The target is GMP synthase (glutamine-hydrolyzing) from Nitrososphaeria, or possibly one domain of it.

Target sequence: MKTLLINNFSPFIGNIVELLNELENSFECYDCNQIHALDTHLDLLQRFDNVILSGRQQNSSLINKINSRIVKGCLVLDKPLLGICYGGQILGLTLGCTLRKIQKIKDTIDIDLIEPTPILDGYKSVKMYESHNFCISTLSDDFRLLGTSSHCDNELFCLNKKPLFGTQFHPEKSGKPGRDLMENFLNIH

Starting binder sequence: MKVTKLDRKKFEQIEELFEEKQFIYGINILDAPEDKKEEYFKKMEKIKKEIRKEYRKKLFDILDQ

In silico complex, binder last:
Amino acid sequence: MKTLLINNFSPFIGNIVELLNELENSFECYDCNQIHALDTHLDLLQRFDNVILSGRQQNSSLINKINSRIVKGCLVLDKPLLGICYGGQILGLTLGCTLRKIQKIKDTIDIDLIEPTPILDGYKSVKMYESHNFCISTLSDDFRLLGTSSHCDNELFCLNKKPLFGTQFHPEKSGKPGRDLMENFLNIH
Amino acid sequence: MKVTKLDRKKFEQIEELFEEKQFIYGINILDAPEDKKEEYFKKMEKIKKEIRKEYRKKLFDILDQ
């Protein structure tokens, strides 16, 4: 299995890299601006078995366009995708979800899971690290809700019948449940 | 596996659809200046659910061809 990791200049990109190495998962990490220069997103995507979109620190219209195009390419190619924090938000926005502003969260919180939860099998509730001030307010009918919290209704979600997953939390900073989520995602064919 | 001609056609059709609706579907919300973001969120709340559903139906019709 070979992963395309898109670095949207996340402060936690090192945690994602470390986790992929612990899981012995082959990957290539591209800064999102390198993808813009390549100009052939579908041809790039076909070289990988799955895609991870990182979080980000700052707004950028270029980053938004690049990540939204990657989501669209994954839809066309049926490529498994995991969007983390910002990456989950851009997945949702590309597919017609909406956002709302919330009081900033920077803490480990409880996520209540909604079975069946294919990438978190064996859990009913997990503690996950979050750092964000926006969440998806309305999840479109094309998504299935997999996890919720008292702070944000839409913590973990996936597309119906396509292996595109979004998390509001950071699995790369969430210990064993975060590692289990990542391992389960990476094993999707 | 190589990207097919149909894959490229689907991608281009989705890109065209997305450009027609980009103001409705809120990627520009993420790019808005901080002093405009609440205004844009309120505008998104007022957009009819039916318009967003129509866009998604067209998207999945393209994907399923």

All structures and outcomes below were predicted computationally, and none has been tested experimentally.

## Design 1: E15W

The starting binder was the first template. Its Glu15, in helix 1, formed salt bridges with the target's Arg69 and Lys72. Variant E15W was predicted to be a severely compromised binder. No reliable pose emerged, probably because a bulky, neutral indole could not replace the carboxylate beside these positive charges.

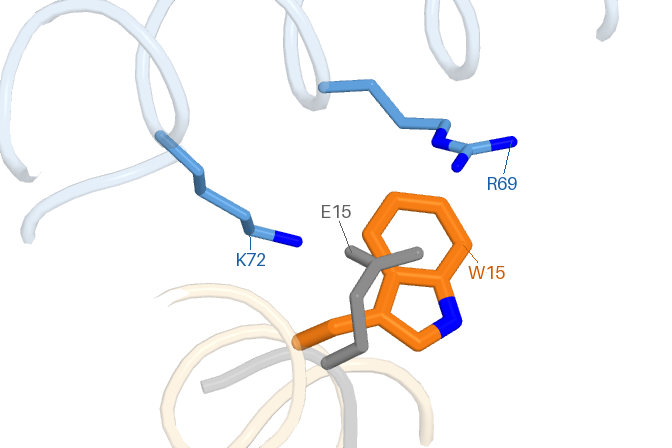
E15W near the target's Arg69 and Lys72, with the old side chain gray, the new one orange and target residues blue. Each close-up shows one of several predicted models, with close polar atoms joined by dashes; the text follows the consensus of the predictions, so the two can differ.

## Design 2: Y55R

Tyr55, in the binder's helix 3, had no consistent contact with the target. Here Y55R lowered predicted binding. The arginine only grazed the target's Thr94, and the binder shifted, losing contacts with the target's Gln46, Gly96 and Ser140 while gaining others with Leu95 and Asp141. The added charge apparently found no partner to offset the disturbance.

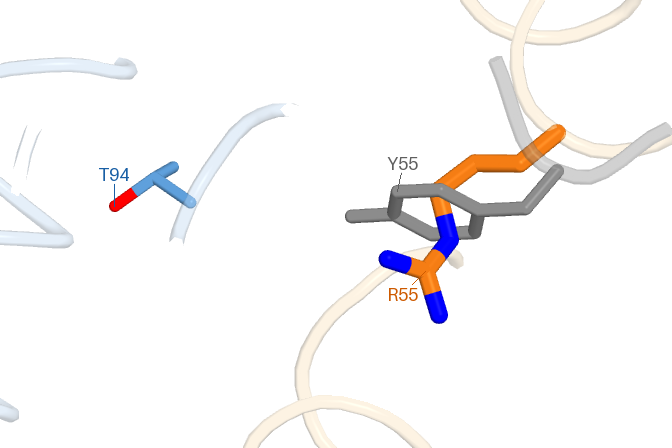
Y55R beside the target's Thr94.

## Design 3: Y25R/F41K/L63I

In the binder, Tyr25 of helix 2 touched the target's Gly96. In helix 3, Phe41 lay against the target's Leu99, Arg100, Lys101 and Phe134, and Leu63 against its Leu75 and Val76. The model suggested that Y25R/F41K/L63I left affinity far lower than before, and it could not place the binder with confidence. Trading an aromatic ring for lysine beside basic target residues may have been costly, but the substitutions were not tested separately.

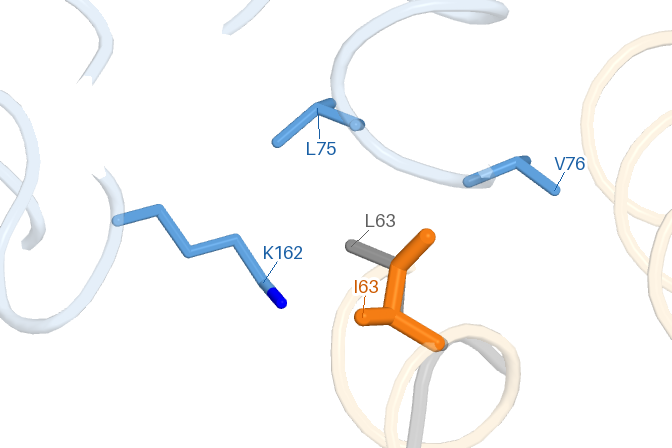
L63I with the target's Leu75, Val76 and Lys162.

## Design 4: D7L

Asp7, in the binder's helix 1, rested on the target's Val76 and Leu77. Variant D7L behaved as a weaker binder in the prediction. Leucine touched the same residues, while the backbone hydrogen bond from the binder's Val3 to the target's Gln46 disappeared. Hydrophobic neighbors evidently did not guarantee a benefit from a hydrophobic side chain.

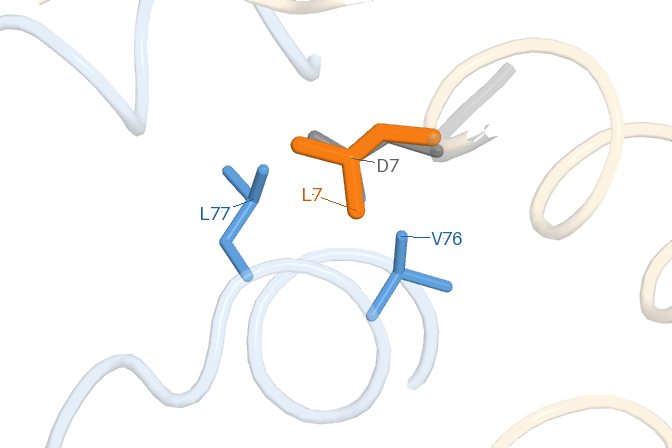
D7L against the target's Val76 and Leu77.

## Design 5: R52W

Arg52, in the binder's helix 3, only brushed the target's Gly96 and Thr98. Here R52W raised predicted binding, and the variant became the template. Tryptophan packed against the target's Leu95, Gly96 and Ser140 and hydrogen-bonded to its Asp142, while the binder's Lys48 settled onto the target's Gly96 and Thr98. The broad ring probably covered surface that the flexible arginine had left unused, outweighing losses elsewhere, such as the contact of the binder's Tyr25 with the target's Gly96.

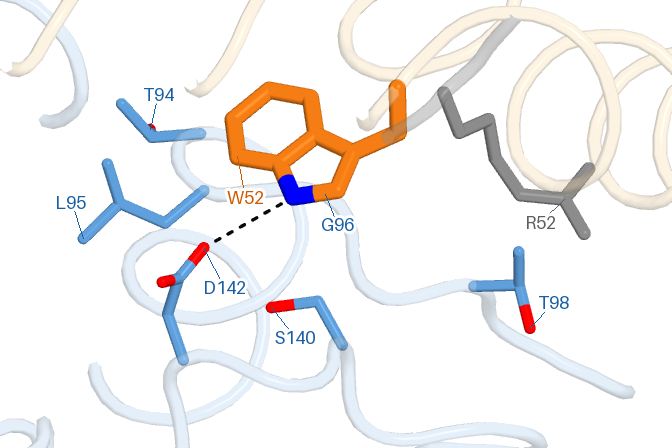
R52W among the target's Leu95, Gly96, Ser140 and Asp142.

## Design 6: I29V

Ile29, in the binder's helix 2, made only glancing contact with the target's Leu93 and Leu99. The model suggested that I29V left affinity higher than before, so it joined R52W in the template. Valine packed against the target's Leu93. Being one carbon smaller, it may have fitted this hydrophobic surface more snugly.

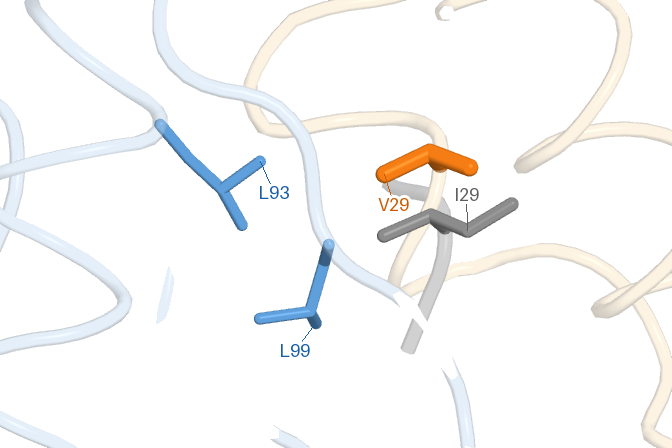
I29V next to the target's Leu93 and Leu99.

## Design 7: V3S/G26V/I51G

Val3, in the binder's N-terminal loop, touched the target's Leu42, Asp43 and Gln46. Binder Gly26, in helix 2, skimmed the target's Leu93, and binder Ile51, in helix 3, had no stable target contact. Variant V3S/G26V/I51G was predicted to be an improved binder, and all three substitutions entered the template.

Ser3 still touched the target's Leu42 and hydrogen-bonded to its Asp43, Val26 packed on the target's Leu93, and Gly51 made no lasting contact. The binder's Ile27 gained a backbone hydrogen bond to the target's Asn64, while Trp52 lost its bond to the target's Asp142. Both the polar pairing and the added hydrophobic packing could have helped, but neither was isolated.

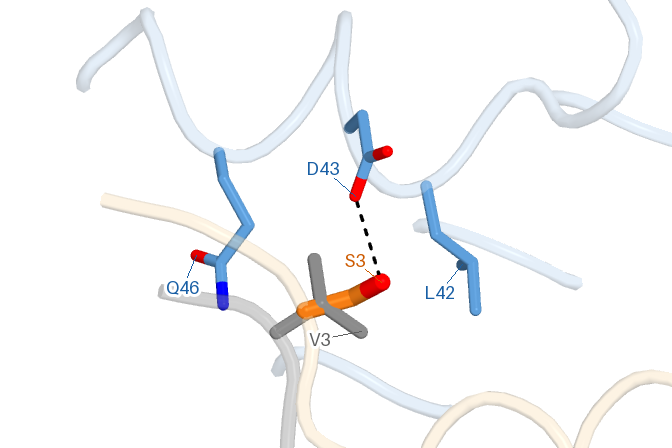
V3S with the target's Leu42, Asp43 and Gln46.

## Design 8: F18L/M44Q/K48R

The binder's Phe18, in helix 1, lay on the target's Lys72 and Thr94. In helix 3, Met44 touched the target's Thr98 and Leu99, and Lys48 its Gly96 and Thr98. Here F18L/M44Q/K48R sharply lowered predicted binding. Leu18 no longer reached the target's Thr94. Gln44 exchanged packing on the target's Leu99 for a hydrogen bond to its backbone, and Arg48 bonded to the backbone of the target's Gly96 and Leu139. The new hydrogen bonds may not have repaid the lost packing, though no single substitution could be blamed.

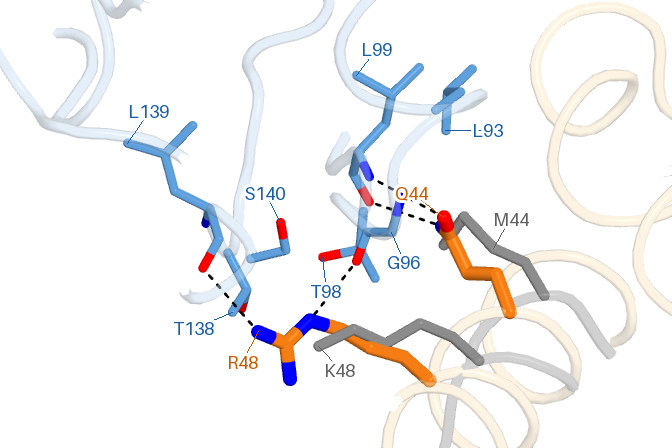
K48R and M44Q near the target's Gly96, Thr98, Leu99 and Leu139.

## Design 9: L30N

Leu30, in the binder's loop after helix 2, nestled among the target's Tyr86, Leu93, Leu99 and Phe134. The model suggested that L30N left affinity lower than before. Asparagine held no steady contact, the binder moved, and its Ile27 came away from the target's Asn64 and Ile90. A polar amide was probably a poor match for this hydrophobic pocket.

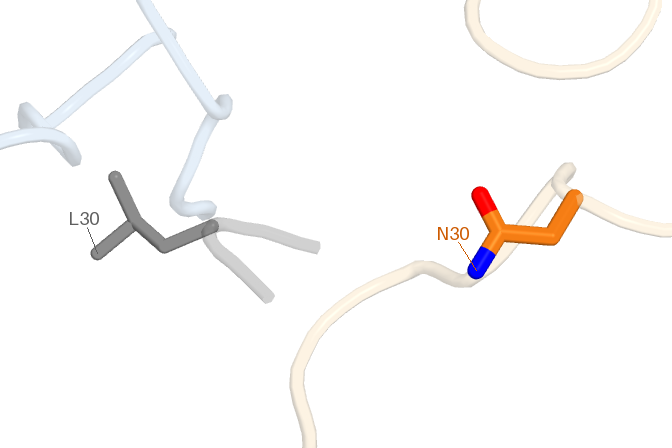
L30N, with the old binder laid onto the new pose.

## Design 10: L30A

This substitution put a small nonpolar residue in place of the same binder leucine. Variant L30A behaved as a compromised binder in the model. Alanine also failed to engage the pocket, and the binder's Ile27 again lost the target's Asn64 and Ile90. Together, the two variants implied that position 30 needed size as well as hydrophobicity.

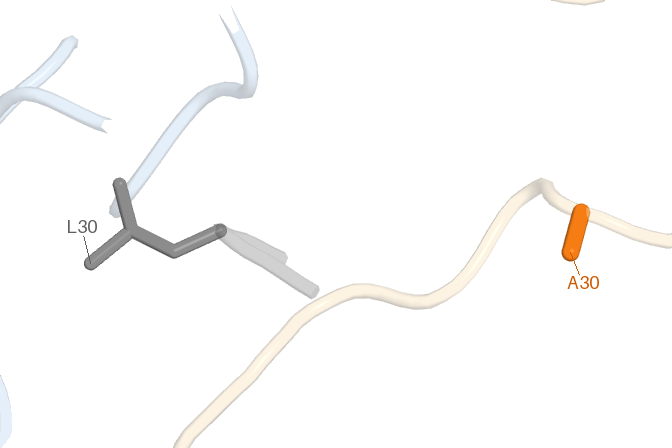
L30A, with the old binder overlaid on the new pose.

## Design 11: D7Q

The binder's Asp7 still sat against the target's Val76 and Leu77. Here D7Q reduced predicted binding. Glutamine kept those contacts and added a hydrogen bond to the target's Gln46, while the binder's Phe41 lost touch with the target's Arg100. The contacts did not clearly explain the decline. Since leucine had also fared worse, aspartate's charge or compact size may have mattered.

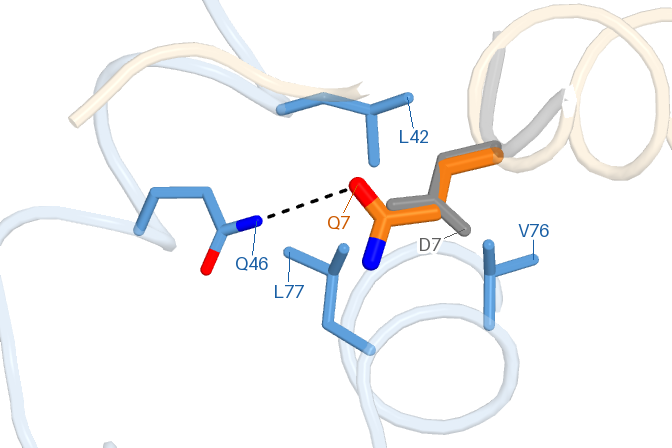
D7Q with the target's Gln46, Val76 and Leu77.

## Design 12: I27V

Ile27, in the binder's helix 2, packed against the target's Asn64, Ile90 and Leu93, and its backbone hydrogen-bonded to that asparagine. The model suggested that I27V left affinity below the template's. Valine preserved the hydrogen bond and the hydrophobic contacts but no longer packed on the target's Asn64. Unlike position 29, this site seemed to need isoleucine's extra carbon.

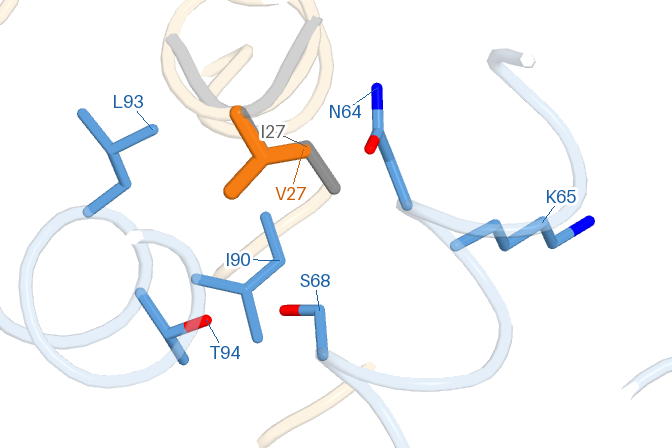
I27V among the target's Asn64, Ile90 and Leu93.

## Design 13: M44Y

Met44, in the binder's helix 3, lay across the target's Thr98 and Leu99. Variant M44Y was predicted to be a much poorer binder. Tyrosine touched only the threonine, and the binder's Ile27 and Val29 lost the target's Leu93 and Leu99, respectively. Like glutamine earlier, tyrosine did not pack on the target's Leu99, suggesting that methionine's flexible, nonpolar chain suited this spot.

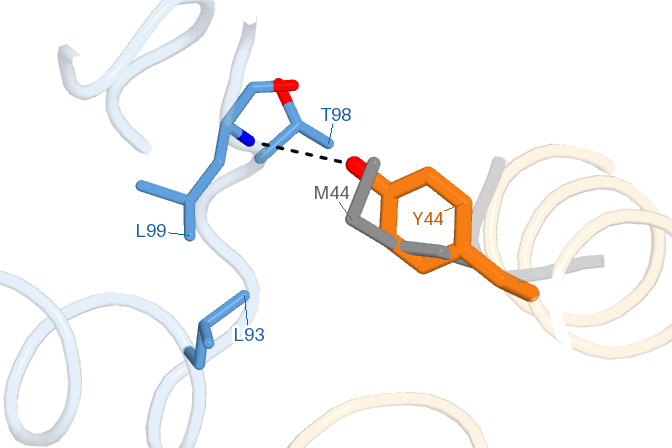
M44Y near the target's Leu93, Thr98 and Leu99.

## Design 14: F18Q/I27V/L30A

The binder's Phe18 covered the target's Lys72 and Thr94, Ile27 its Asn64, Ile90 and Leu93, and Leu30 the pocket lined by its Tyr86 and Phe134. Here F18Q/I27V/L30A greatly lowered predicted binding. The pose changed, Gln18 and Ala30 had no stable contacts, and Val27 merely grazed the target's Leu99. I27V and L30A had each been unfavorable alone, so the losses probably accumulated, with the share of F18Q unknown.

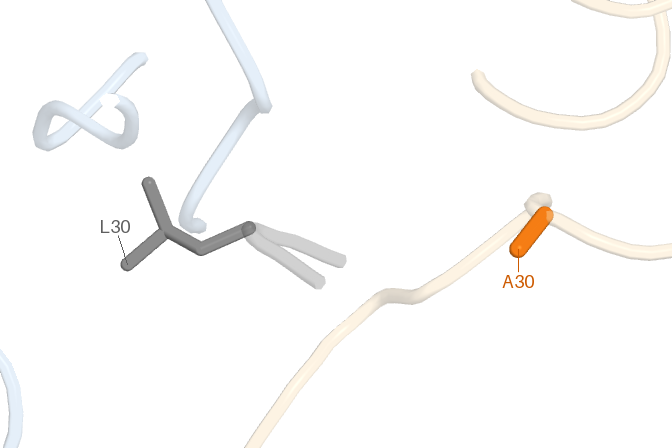
L30A in the triple variant, with the old binder laid onto the new pose.

## Design 15: L63K

Leu63, near the end of the binder's helix 3, touched the target's Leu75 and Val76. The model suggested that L63K left affinity about where it was, and the template was unchanged. Lysine made no steady contact, but the binder's Leu59 and Phe60 now packed on the target's Leu75, which may have compensated.

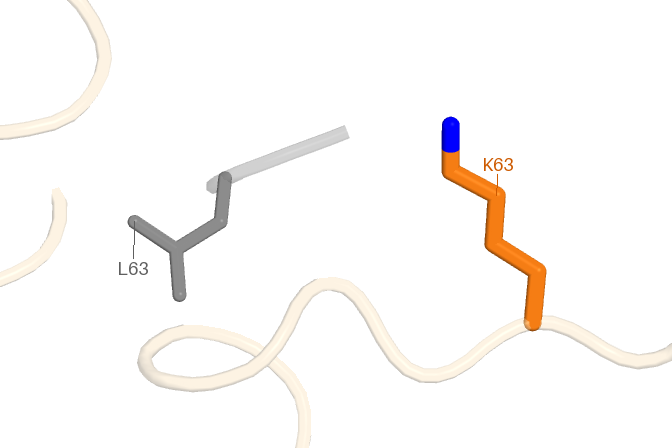
L63K, with the old binder overlaid on the new pose.

## The final design and what the target wants

The best binder was design 7, carrying V3S/G26V/I29V/I51G/R52W. It had a confidently modelled interface and was predicted to bind far better than the starting design.

Final binder sequence: MKSTKLDRKKFEQIEELFEEKQFIYVINVLDAPEDKKEEYFKKMEKIKKEGWKEYRKKLFDILDQ

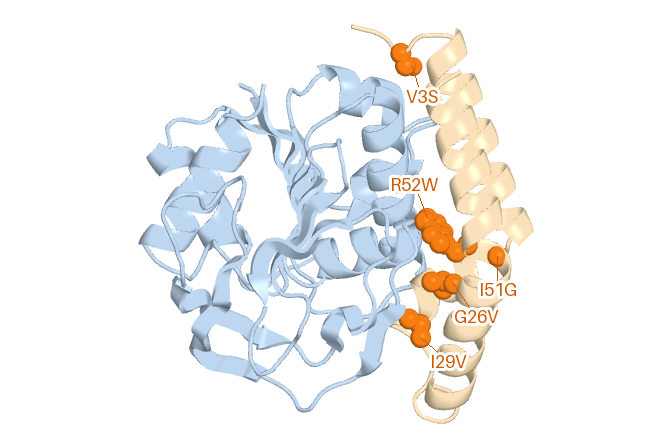
The final complex, with the target pale blue, the binder pale orange and side chains that differ from the start as orange spheres.

The predictions favored well-fitted hydrophobic side chains around the target's Leu93 and Leu99: in the binder, leucine at 30, isoleucine at 27, valine at 29 and methionine at 44. They also favored tryptophan at 52, over the target's Leu95 and Gly96, and acidic residues at 7 and 15, the latter paired with the target's Arg69 and Lys72. Support for the binder's Ser3, Val26, Phe18 and Phe41 came only from contacts and combined substitutions, while position 63 tolerated lysine.

The predictions argued against shrinking positions 27 or 30, making 30 polar, placing tyrosine at 44 or arginine at 55, and replacing the acids at 7 or 15 with larger neutral residues. New hydrogen bonds were not enough when existing packing was lost.